# Designing a minibinder against a Helicobacter phage virion morphogenesis protein

A glutamate stands out in this binding site, carrying its negative charge right beside a run of valines and leucines on the same helix. It belongs to the target, a phage virion morphogenesis protein from Helicobacter, shown here as a sequence that may be a single domain.

Target sequence: MAEIIISIEKLKGRLEKLSKVLANKKPLLRRIANTLQNVTEESFDKQTSPFGRRWKPNSPKTLAGKRGNKILIKSGHLSQSFTQKITGNSVRVGTNKTYAAIHQFGGKAGRGKKVNIPARPFMPIKSNGEIPKDLEDKLEKEVVDYLKDVLR

Starting minibinder, 69 residues: MISKELREALEELFEQAMKMIFSMKKYAEEMKNGGTGWMNAPEENYDVSDIDYSKFEDFLDELDEEEEE

Structure prediction before any mutation:
Amino acid sequence: MAEIIISIEKLKGRLEKLSKVLANKKPLLRRIANTLQNVTEESFDKQTSPFGRRWKPNSPKTLAGKRGNKILIKSGHLSQSFTQKITGNSVRVGTNKTYAAIHQFGGKAGRGKKVNIPARPFMPIKSNGEIPKDLEDKLEKEVVDYLKDVLR
Amino acid sequence: MISKELREALEELFEQAMKMIFSMKKYAEEMKNGGTGWMNAPEENYDVSDIDYSKFEDFLDELDEEEEE
Repeated sequence: MAEIIISIEKLKGRLEKLSKVLANKKPLLRRIANTLQNVTEESFDKQTSPFGRRWKPNSPKTLAGKRGNKILIKSGHLSQSFTQKITGNSVRVGTNKTYAAIHQFGGKAGRGKKVNIPARPFMPIKSNGEIPKDLEDKLEKEVVDYLKDVLR
Repeated sequence: MISKELREALEELFEQAMKMIFSMKKYAEEMKNGGTGWMNAPEENYDVSDIDYSKFEDFLDELDEEEEE
């Protein structure tokens, strides 16, 4: 009898804790946003894409002269521009820098599209929607770990 | 075995979280076109119901084992 009563009370307590998470997901969303931002900023620190490939180095002319794109790496303007917005049941991590996409994906730029800009990916998503597998696993683990903490 | 009610609540919360996370896949094309902002979608629009999640399944198994002690 006492074991059945204790089991019922434990269940009710756990269901109440989960109901509170349903009502307010912001702590979970903040953990997810932090992970996404850290992966992105780490790409700049290591000069390596979130998929594990090193960025193409700057050319000697870019390093020596004034003709290169100096806003991307040395100035920190892009790498320090990432922000988080968490609203209700949503999370947003990103940048308002208009030049972010050409450096994320690569492409042709300049007058007449004569300049080829190599991709130096920093956000953990490809144009086809692919996300690194180890990031998918990490995000699953973060959600699981949060649920474990709630039920503790 | 944990109760049906506890299992369903955990599955619902996990699914909502994963839908929000994976909805960011929908916005890769917008980033390419706009050159700004990287965002996860706010709603549970992305279908994740057919994906197996080994860490979450291990967690449910751990809870089931606790109930049998």

All structures and binding effects described here are computed, and only experiments could confirm them.

The glutamate is target E140, which meets binder F14 and M18 and hydrogen-bonds to the backbone at the start of the binder's second helix. The binder's first helix runs along a largely hydrophobic surface from target L11 to F105, and the loop between its helices reaches a target strand around V93. Each candidate makes several swaps in the template, the best design so far.

Candidate 1. S3F/K32L is expected to reduce affinity. Binder F3 meets target L11 as the serine does, while L32, in the first helix, keeps target F105 and adds S127. Some contacts form elsewhere, but binder K25 loses its packing against target I131 and its salt bridge to E136, which may outweigh the additions.

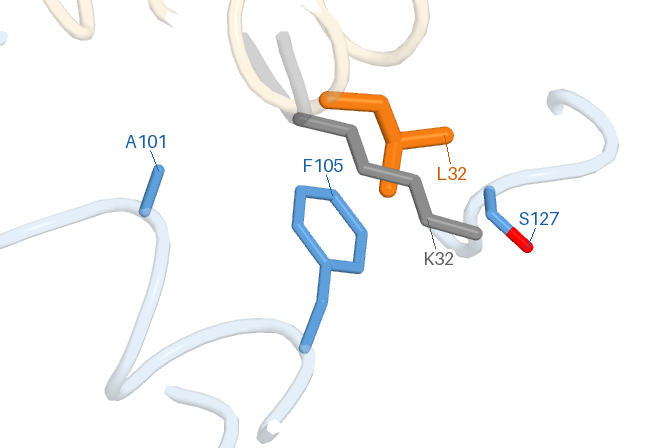
K32L is shown near target A101, F105 and S127, with the old side chain gray, the new one orange and target residues blue. Throughout, dashed lines are the polar contacts of just the one model drawn; the text counts only contacts that most of the models share.

Candidate 2. L10Y/F14Y/Q16L/E67K gives a predicted loss. In the first helix, Y10 trades target L18 and L151 for V143 and V144, and Y14 lets go of target V143. L16 reaches target L29 but cannot make the glutamine's hydrogen bond to target K25, while K67 gives up only a marginal contact. Tyrosine's bulk and polar hydroxyl may suit this greasy surface poorly, though no swap is tested alone.

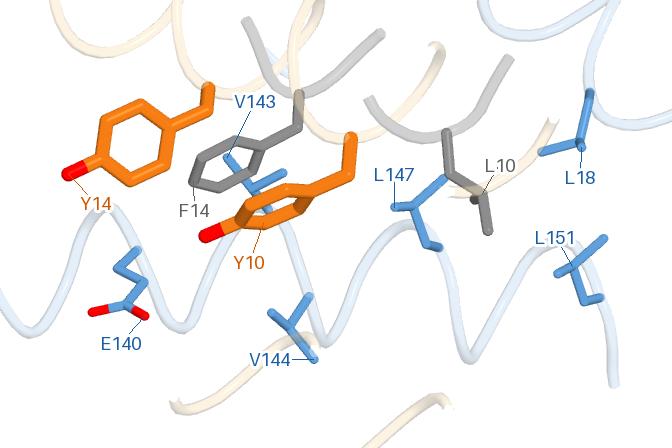
L10Y and F14Y are shown among target L18, E140, V143, V144, L147 and L151.

Candidate 3. L6K/E12P/L13A/G34N is predicted to destabilize the complex greatly. No reliable binding geometry emerges, so only the old contacts offer clues. In the template, binder L6 rests against target R14 and L15, and binder L13 fits among target L18, V21, L22 and L147. Charging one leucine and truncating the other plausibly weakens this patch, and proline may also distort the first helix.

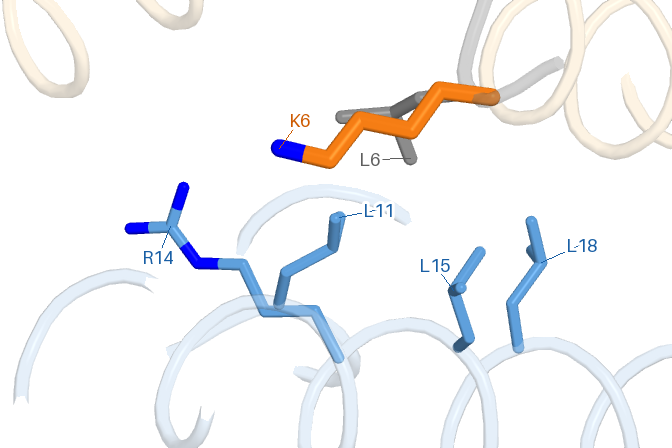
L6K is shown beside target L11, R14, L15 and L18.

Candidate 4. E5L/S54Y brings a predicted loss. Position 5 still lies against target L15, and position 54 keeps its hydrogen bond to target E140, which uses the binder's backbone. Farther away, binder M31 gains target A101 and binder K25 loses its salt bridge to target E136. The contacts at the swapped positions do not explain the result.

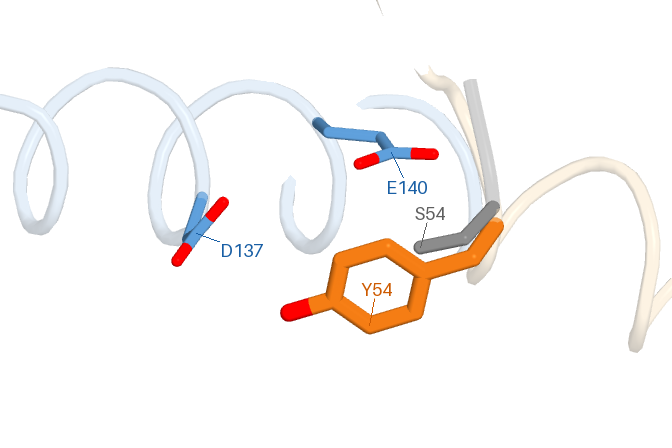
S54Y is shown next to target D137 and E140.

Candidate 5. E5Y/E66R is predicted to destabilize the complex. Binder Y5 only grazes target L15, despite its size. In the second helix, E66 forms a salt bridge with target R14, whereas R66 finds no lasting partner. Facing one arginine with another probably replaces an attraction with a repulsion.

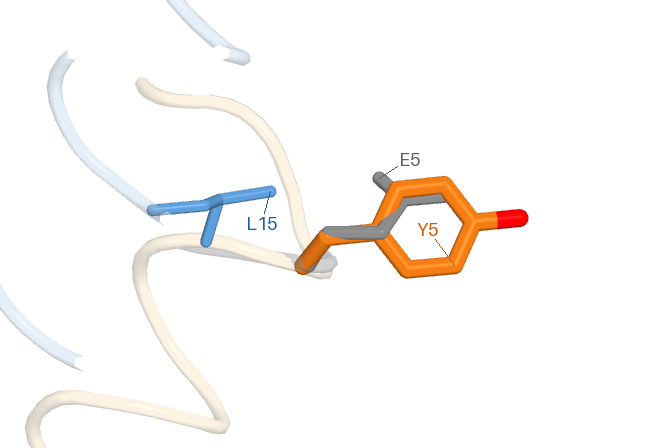
E5Y is shown with target L15.

Candidate 6. L6F/F14Y/G34K/F59H produces a large predicted loss. The binder cannot be placed with confidence. In the template, G34 has no steady partner, but L6 and F14 both pack against the target, and F59 of the second helix covers target V144, L147 and K148. Histidine may be too polar for that surface, and the added bulk at 6 and 14 could compound the problem.

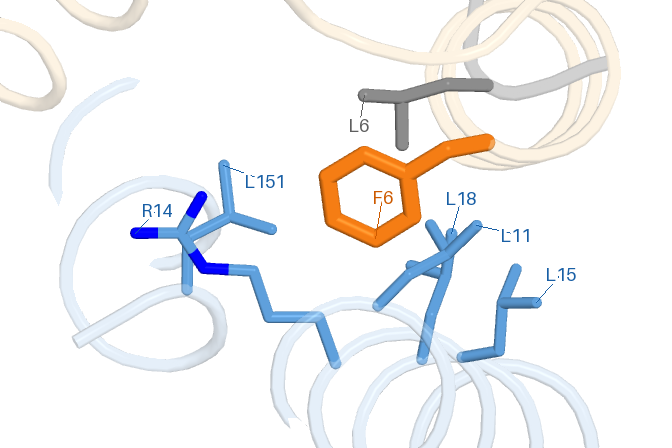
L6F is shown with target L11, R14, L15, L18 and L151.

Candidate 7. S3M/L6E/A9W/G37Q is expected to reduce affinity sharply. Binder M3 keeps target L11, W9 spreads over target L15, L18, S19 and L22, and Q37 in the loop adds packing against target T95 and A100. Binder E6 gains target L11 and a salt bridge to R14 but leaves L15. These richer contacts do not explain the outcome; one possibility is that a carboxylate among leucines costs more than its salt bridge repays.

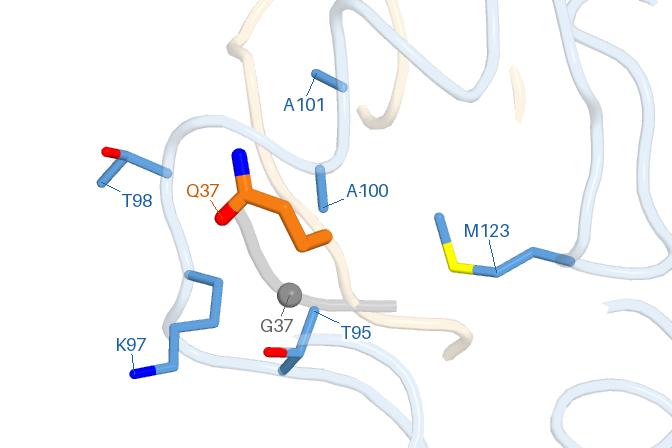
G37Q is shown near target T95, T98, A100 and A101.

Candidate 8. L13I/K55R is expected to enhance affinity. Binder I13 retains the leucine's partners, target L18, V21, L22 and L147. Early in the second helix, K55 packs against target D137, E140 and K141, whereas R55 forms salt bridges with both acids, hydrogen-bonds to the D137 backbone and lies along K141 and V144. Arginine's broad guanidinium group seems well suited to neighbouring carboxylates, although I13 may share the credit. Backbone hydrogen bonds from binder G37 and S54 drop out. Both swaps are carried forward in the new template.

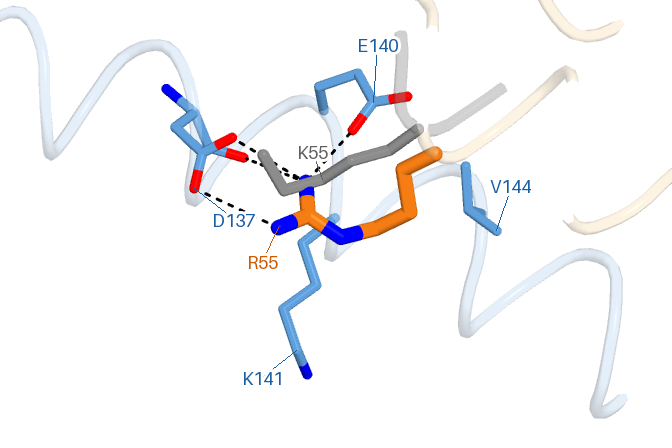
K55R is shown with target D137, E140, K141 and V144.

Candidate 9. L10Y/E66D leads to a large predicted loss. There is no dependable model of the complex. In the template, binder L10 nestles among target L18, L147 and L151, and E66 pairs with target K10 and R14. Tyrosine may crowd the leucine cluster, while aspartate keeps the charge but may be too short to reach the same partners.

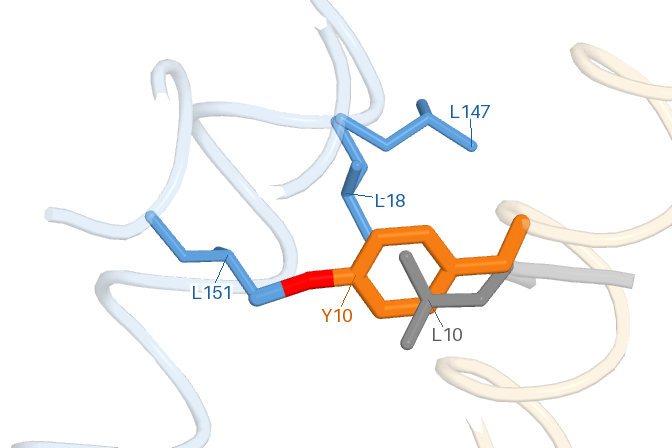
L10Y is shown among target L18, L147 and L151.

Candidate 10. L6M/I13V/F14T/R55L is predicted to destabilize the complex severely. Its placement is uncertain, but every swap alters an interface residue. Valine and threonine offer less hydrophobic surface where I13 meets the target's leucines and F14 meets target V143. Methionine reshapes position 6, and leucine cannot reproduce the salt bridges of R55. The damage may well be cumulative.

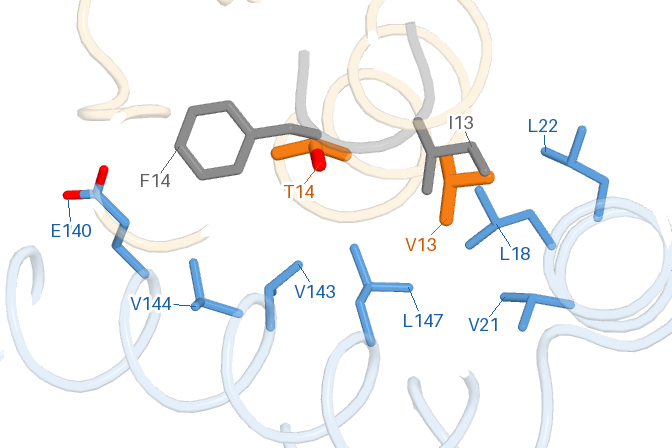
I13V and F14T are shown with target L18, V21, L22, E140, V143 and L147.

Candidate 11. E12R/A28F is expected to reduce affinity substantially. Binder R12 loses a faint contact with target L22. Later in the first helix, F28 keeps the alanine's partners, target I125 and S127, and adds F105 and K126. Some earlier contacts return, but binder Q16 loses its hydrogen bond to target K25, and binder M18 and F22 part from target E140 and L139, respectively. The large ring may be nudging the helix out of its seat.

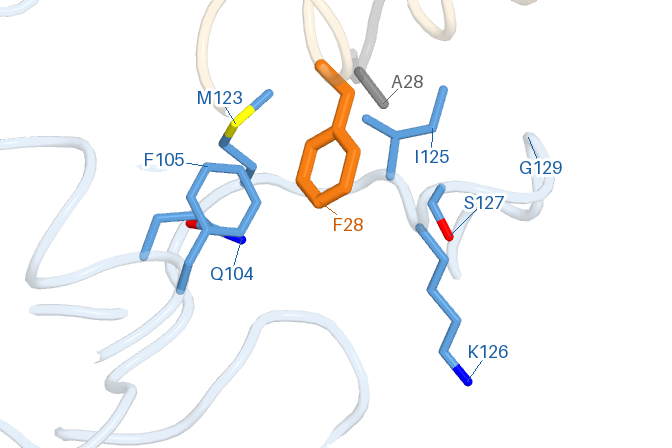
A28F is shown near target F105, I125, K126 and S127.

Candidate 12. F22H/M24I/N40S/L63Q results in a predicted loss. Binder H22 keeps target E136 but loses I131 and L139, and binder I24 keeps target L36 but also loses I131. In the loop, S40 hydrogen-bonds to target R92 in place of the asparagine's packing, while position 63 stays marginal. Thinner hydrophobic cover around target I131 is a plausible cause.

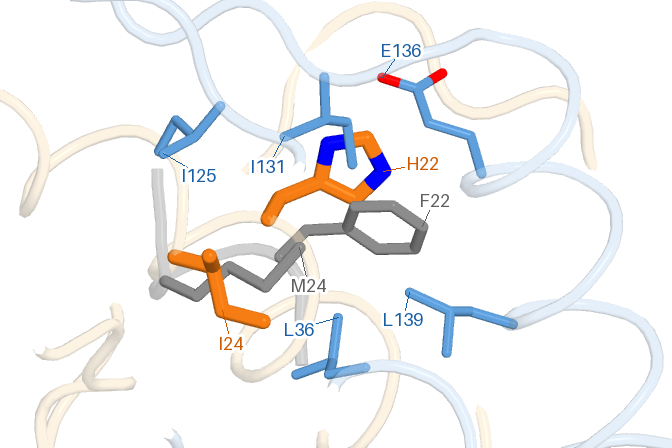
M24I and F22H are shown with target L36, I125, I131, E136 and L139.

Candidate 13. With A17G/M18R/T36L/M39L, the predicted loss is large. No trustworthy bound arrangement is found. In the template, binder A17 meets target V143, M18 meets target E140, and T36 just brushes target T95. Binder M39 anchors the loop against target L36, M123 and P124 while pairing its backbone with V93. Glycine may loosen the first helix, and branched leucine may fit less well than flexible methionine.

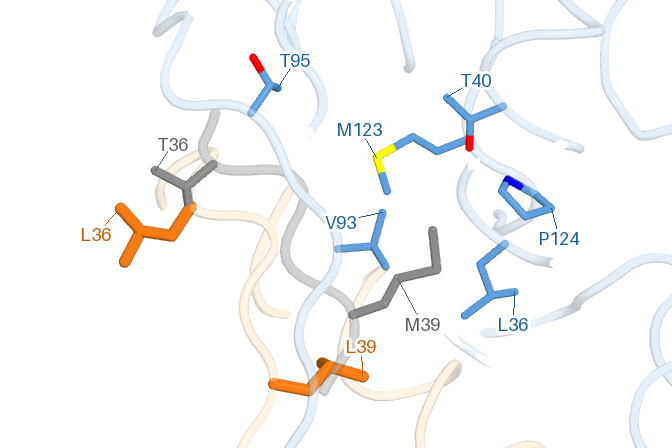
M39L and T36L are laid onto the template's pose beside target L36, T40, V93, T95, M123 and P124.

Candidate 14. L10Y/E29Q/E62L/E66K is expected to reduce affinity greatly. The binder's position is again unresolved. Binder E29 is peripheral, but the template's E62 pairs with target K148 and its E66 with target K10 and R14. Neither leucine nor lysine can keep those salt bridges, and tyrosine again replaces a well-packed leucine. As in candidate 9, disturbing positions 10 and 66 together may undermine both helices.

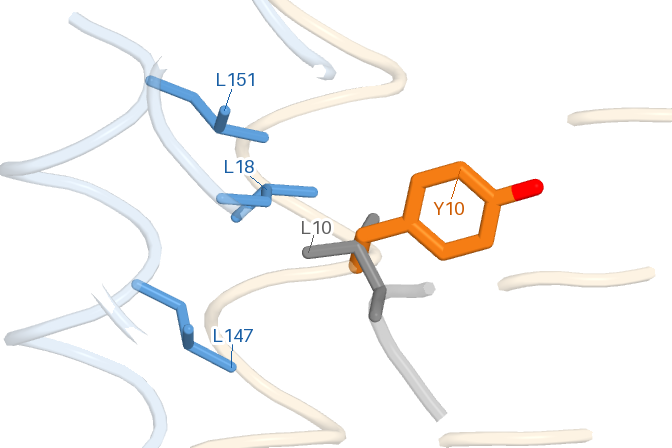
L10Y is laid onto the template's pose among target L18, L147 and L151.

Candidate 15. T36S/A41G/E43T/E62D is predicted to stabilize the complex. The swapped loop residues touch the target only lightly before and after, with S36 now near target A101, G41 near R92 and T43 near N89 and S90. Binder D62 gives up the salt bridge to target K148, so direct contacts do not explain the gain. Elsewhere, binder M20 gains target I32 and A33 and binder G37 recovers its backbone hydrogen bond to target T95, though binder Q16 and F22 lose contacts. Smaller loop residues may let the binder settle differently. All four swaps are carried into the template.

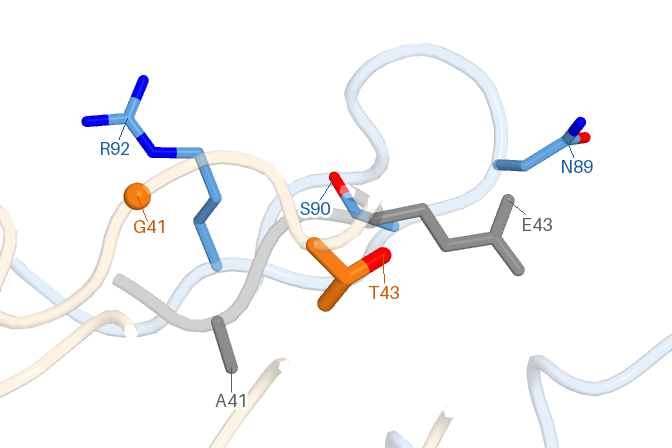
A41G and E43T are shown near target N89, S90 and R92, with the old binder laid onto the new pose.

Candidate 16. M24I/N40E gives a large predicted loss. Binder I24 again loses target I131, suggesting that methionine's reach matters. The template's N40 hydrogen-bonds to the backbone of target V91 and V93 and, through its own backbone, to R92. E40 exchanges these bonds for a salt bridge with R92. An amide can both donate and accept hydrogen bonds along a strand edge, whereas a carboxylate only accepts, so the trade is probably a poor one.

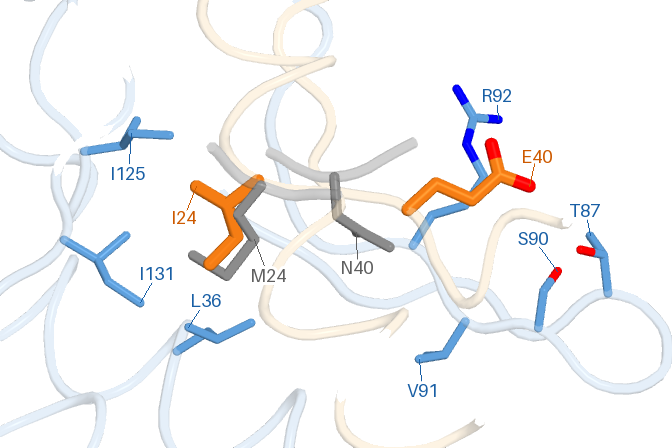
N40E and M24I are shown near target L36, V91, R92 and I131, with the old binder laid onto the new pose.

Candidate 17. E5T/A17F/M31F/F56G is predicted to destabilize the complex markedly. No convincing pose is available to inspect. In the template, binder E5 meets target L15, A17 sits against target L28 and V143, M31 against target F105 and M123, and F56 against target V144. Rings at 17 and 31 may overfill their spaces, while glycine at 56 removes a packing side chain and may weaken the second helix.

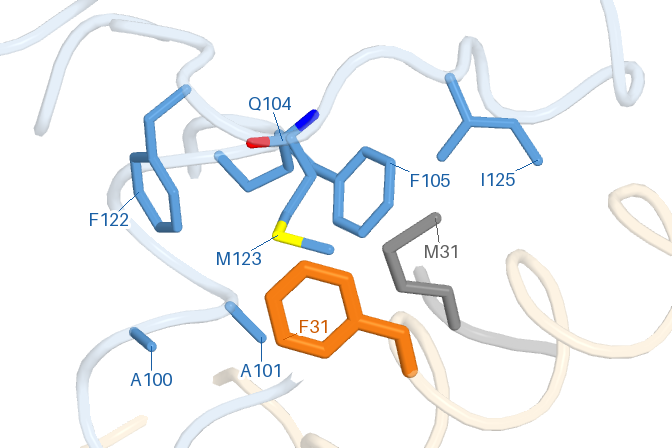
M31F is shown among target A101, Q104, F105, M123 and I125.

The best design overall is candidate 15, which carries L13I/T36S/A41G/E43T/K55R/E62D and represents a large predicted gain over the start, with a confidently modelled interface.

Final sequence: MISKELREALEEIFEQAMKMIFSMKKYAEEMKNGGSGWMNGPTENYDVSDIDYSRFEDFLDDLDEEEEE

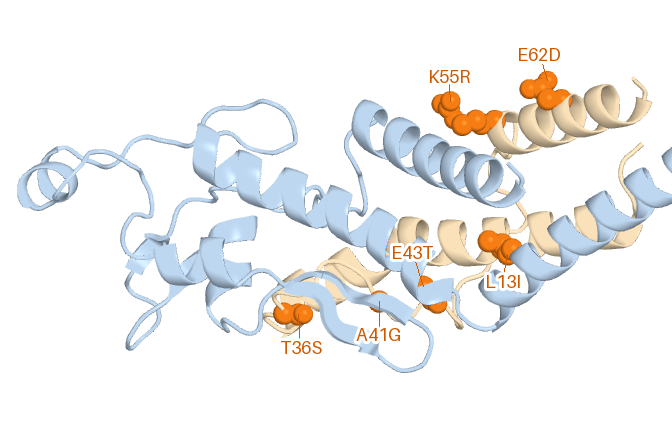
The final complex is shown with the target pale blue, the binder pale orange and the side chains that differ from the start as orange spheres.

Because the swaps always come in groups, the preferences of single positions are inferences. The predictions favor a hydrophobic face on the binder's first helix, closely matched in size to the target. That means leucine at 6 and 10 and isoleucine or leucine at 13 for the target's leucine-rich patch, and phenylalanine at 14 for target V143. Binder M20, I21, M24 and M31 continue the face, with small alanines at 17 and 28. On the second helix, F56 and F59 cover the surface around target V144.

In the binder's loop, the predictions favor G37, W38, M39 and N40, which hydrogen-bond along target V91 to T95, with small residues nearby at 36, 41 and 43. They also favor arginine at binder 55 beside target E140, although in the final model it packs there without its earlier salt bridges, and glutamate at binder 66 opposite target R14. The salt bridge from binder K25 to target E136 is retained, while the one from position 62 appears dispensable.

The predictions disfavor candidates with charge at binder position 6, tyrosine at 10 or 14, rings at 17 or 28, isoleucine at 24, positive charge at 66, or new prolines and glycines within the helices. They favor preserving the fit of the hydrophobic face and the loop's hydrogen bonds over adding contacts with larger side chains.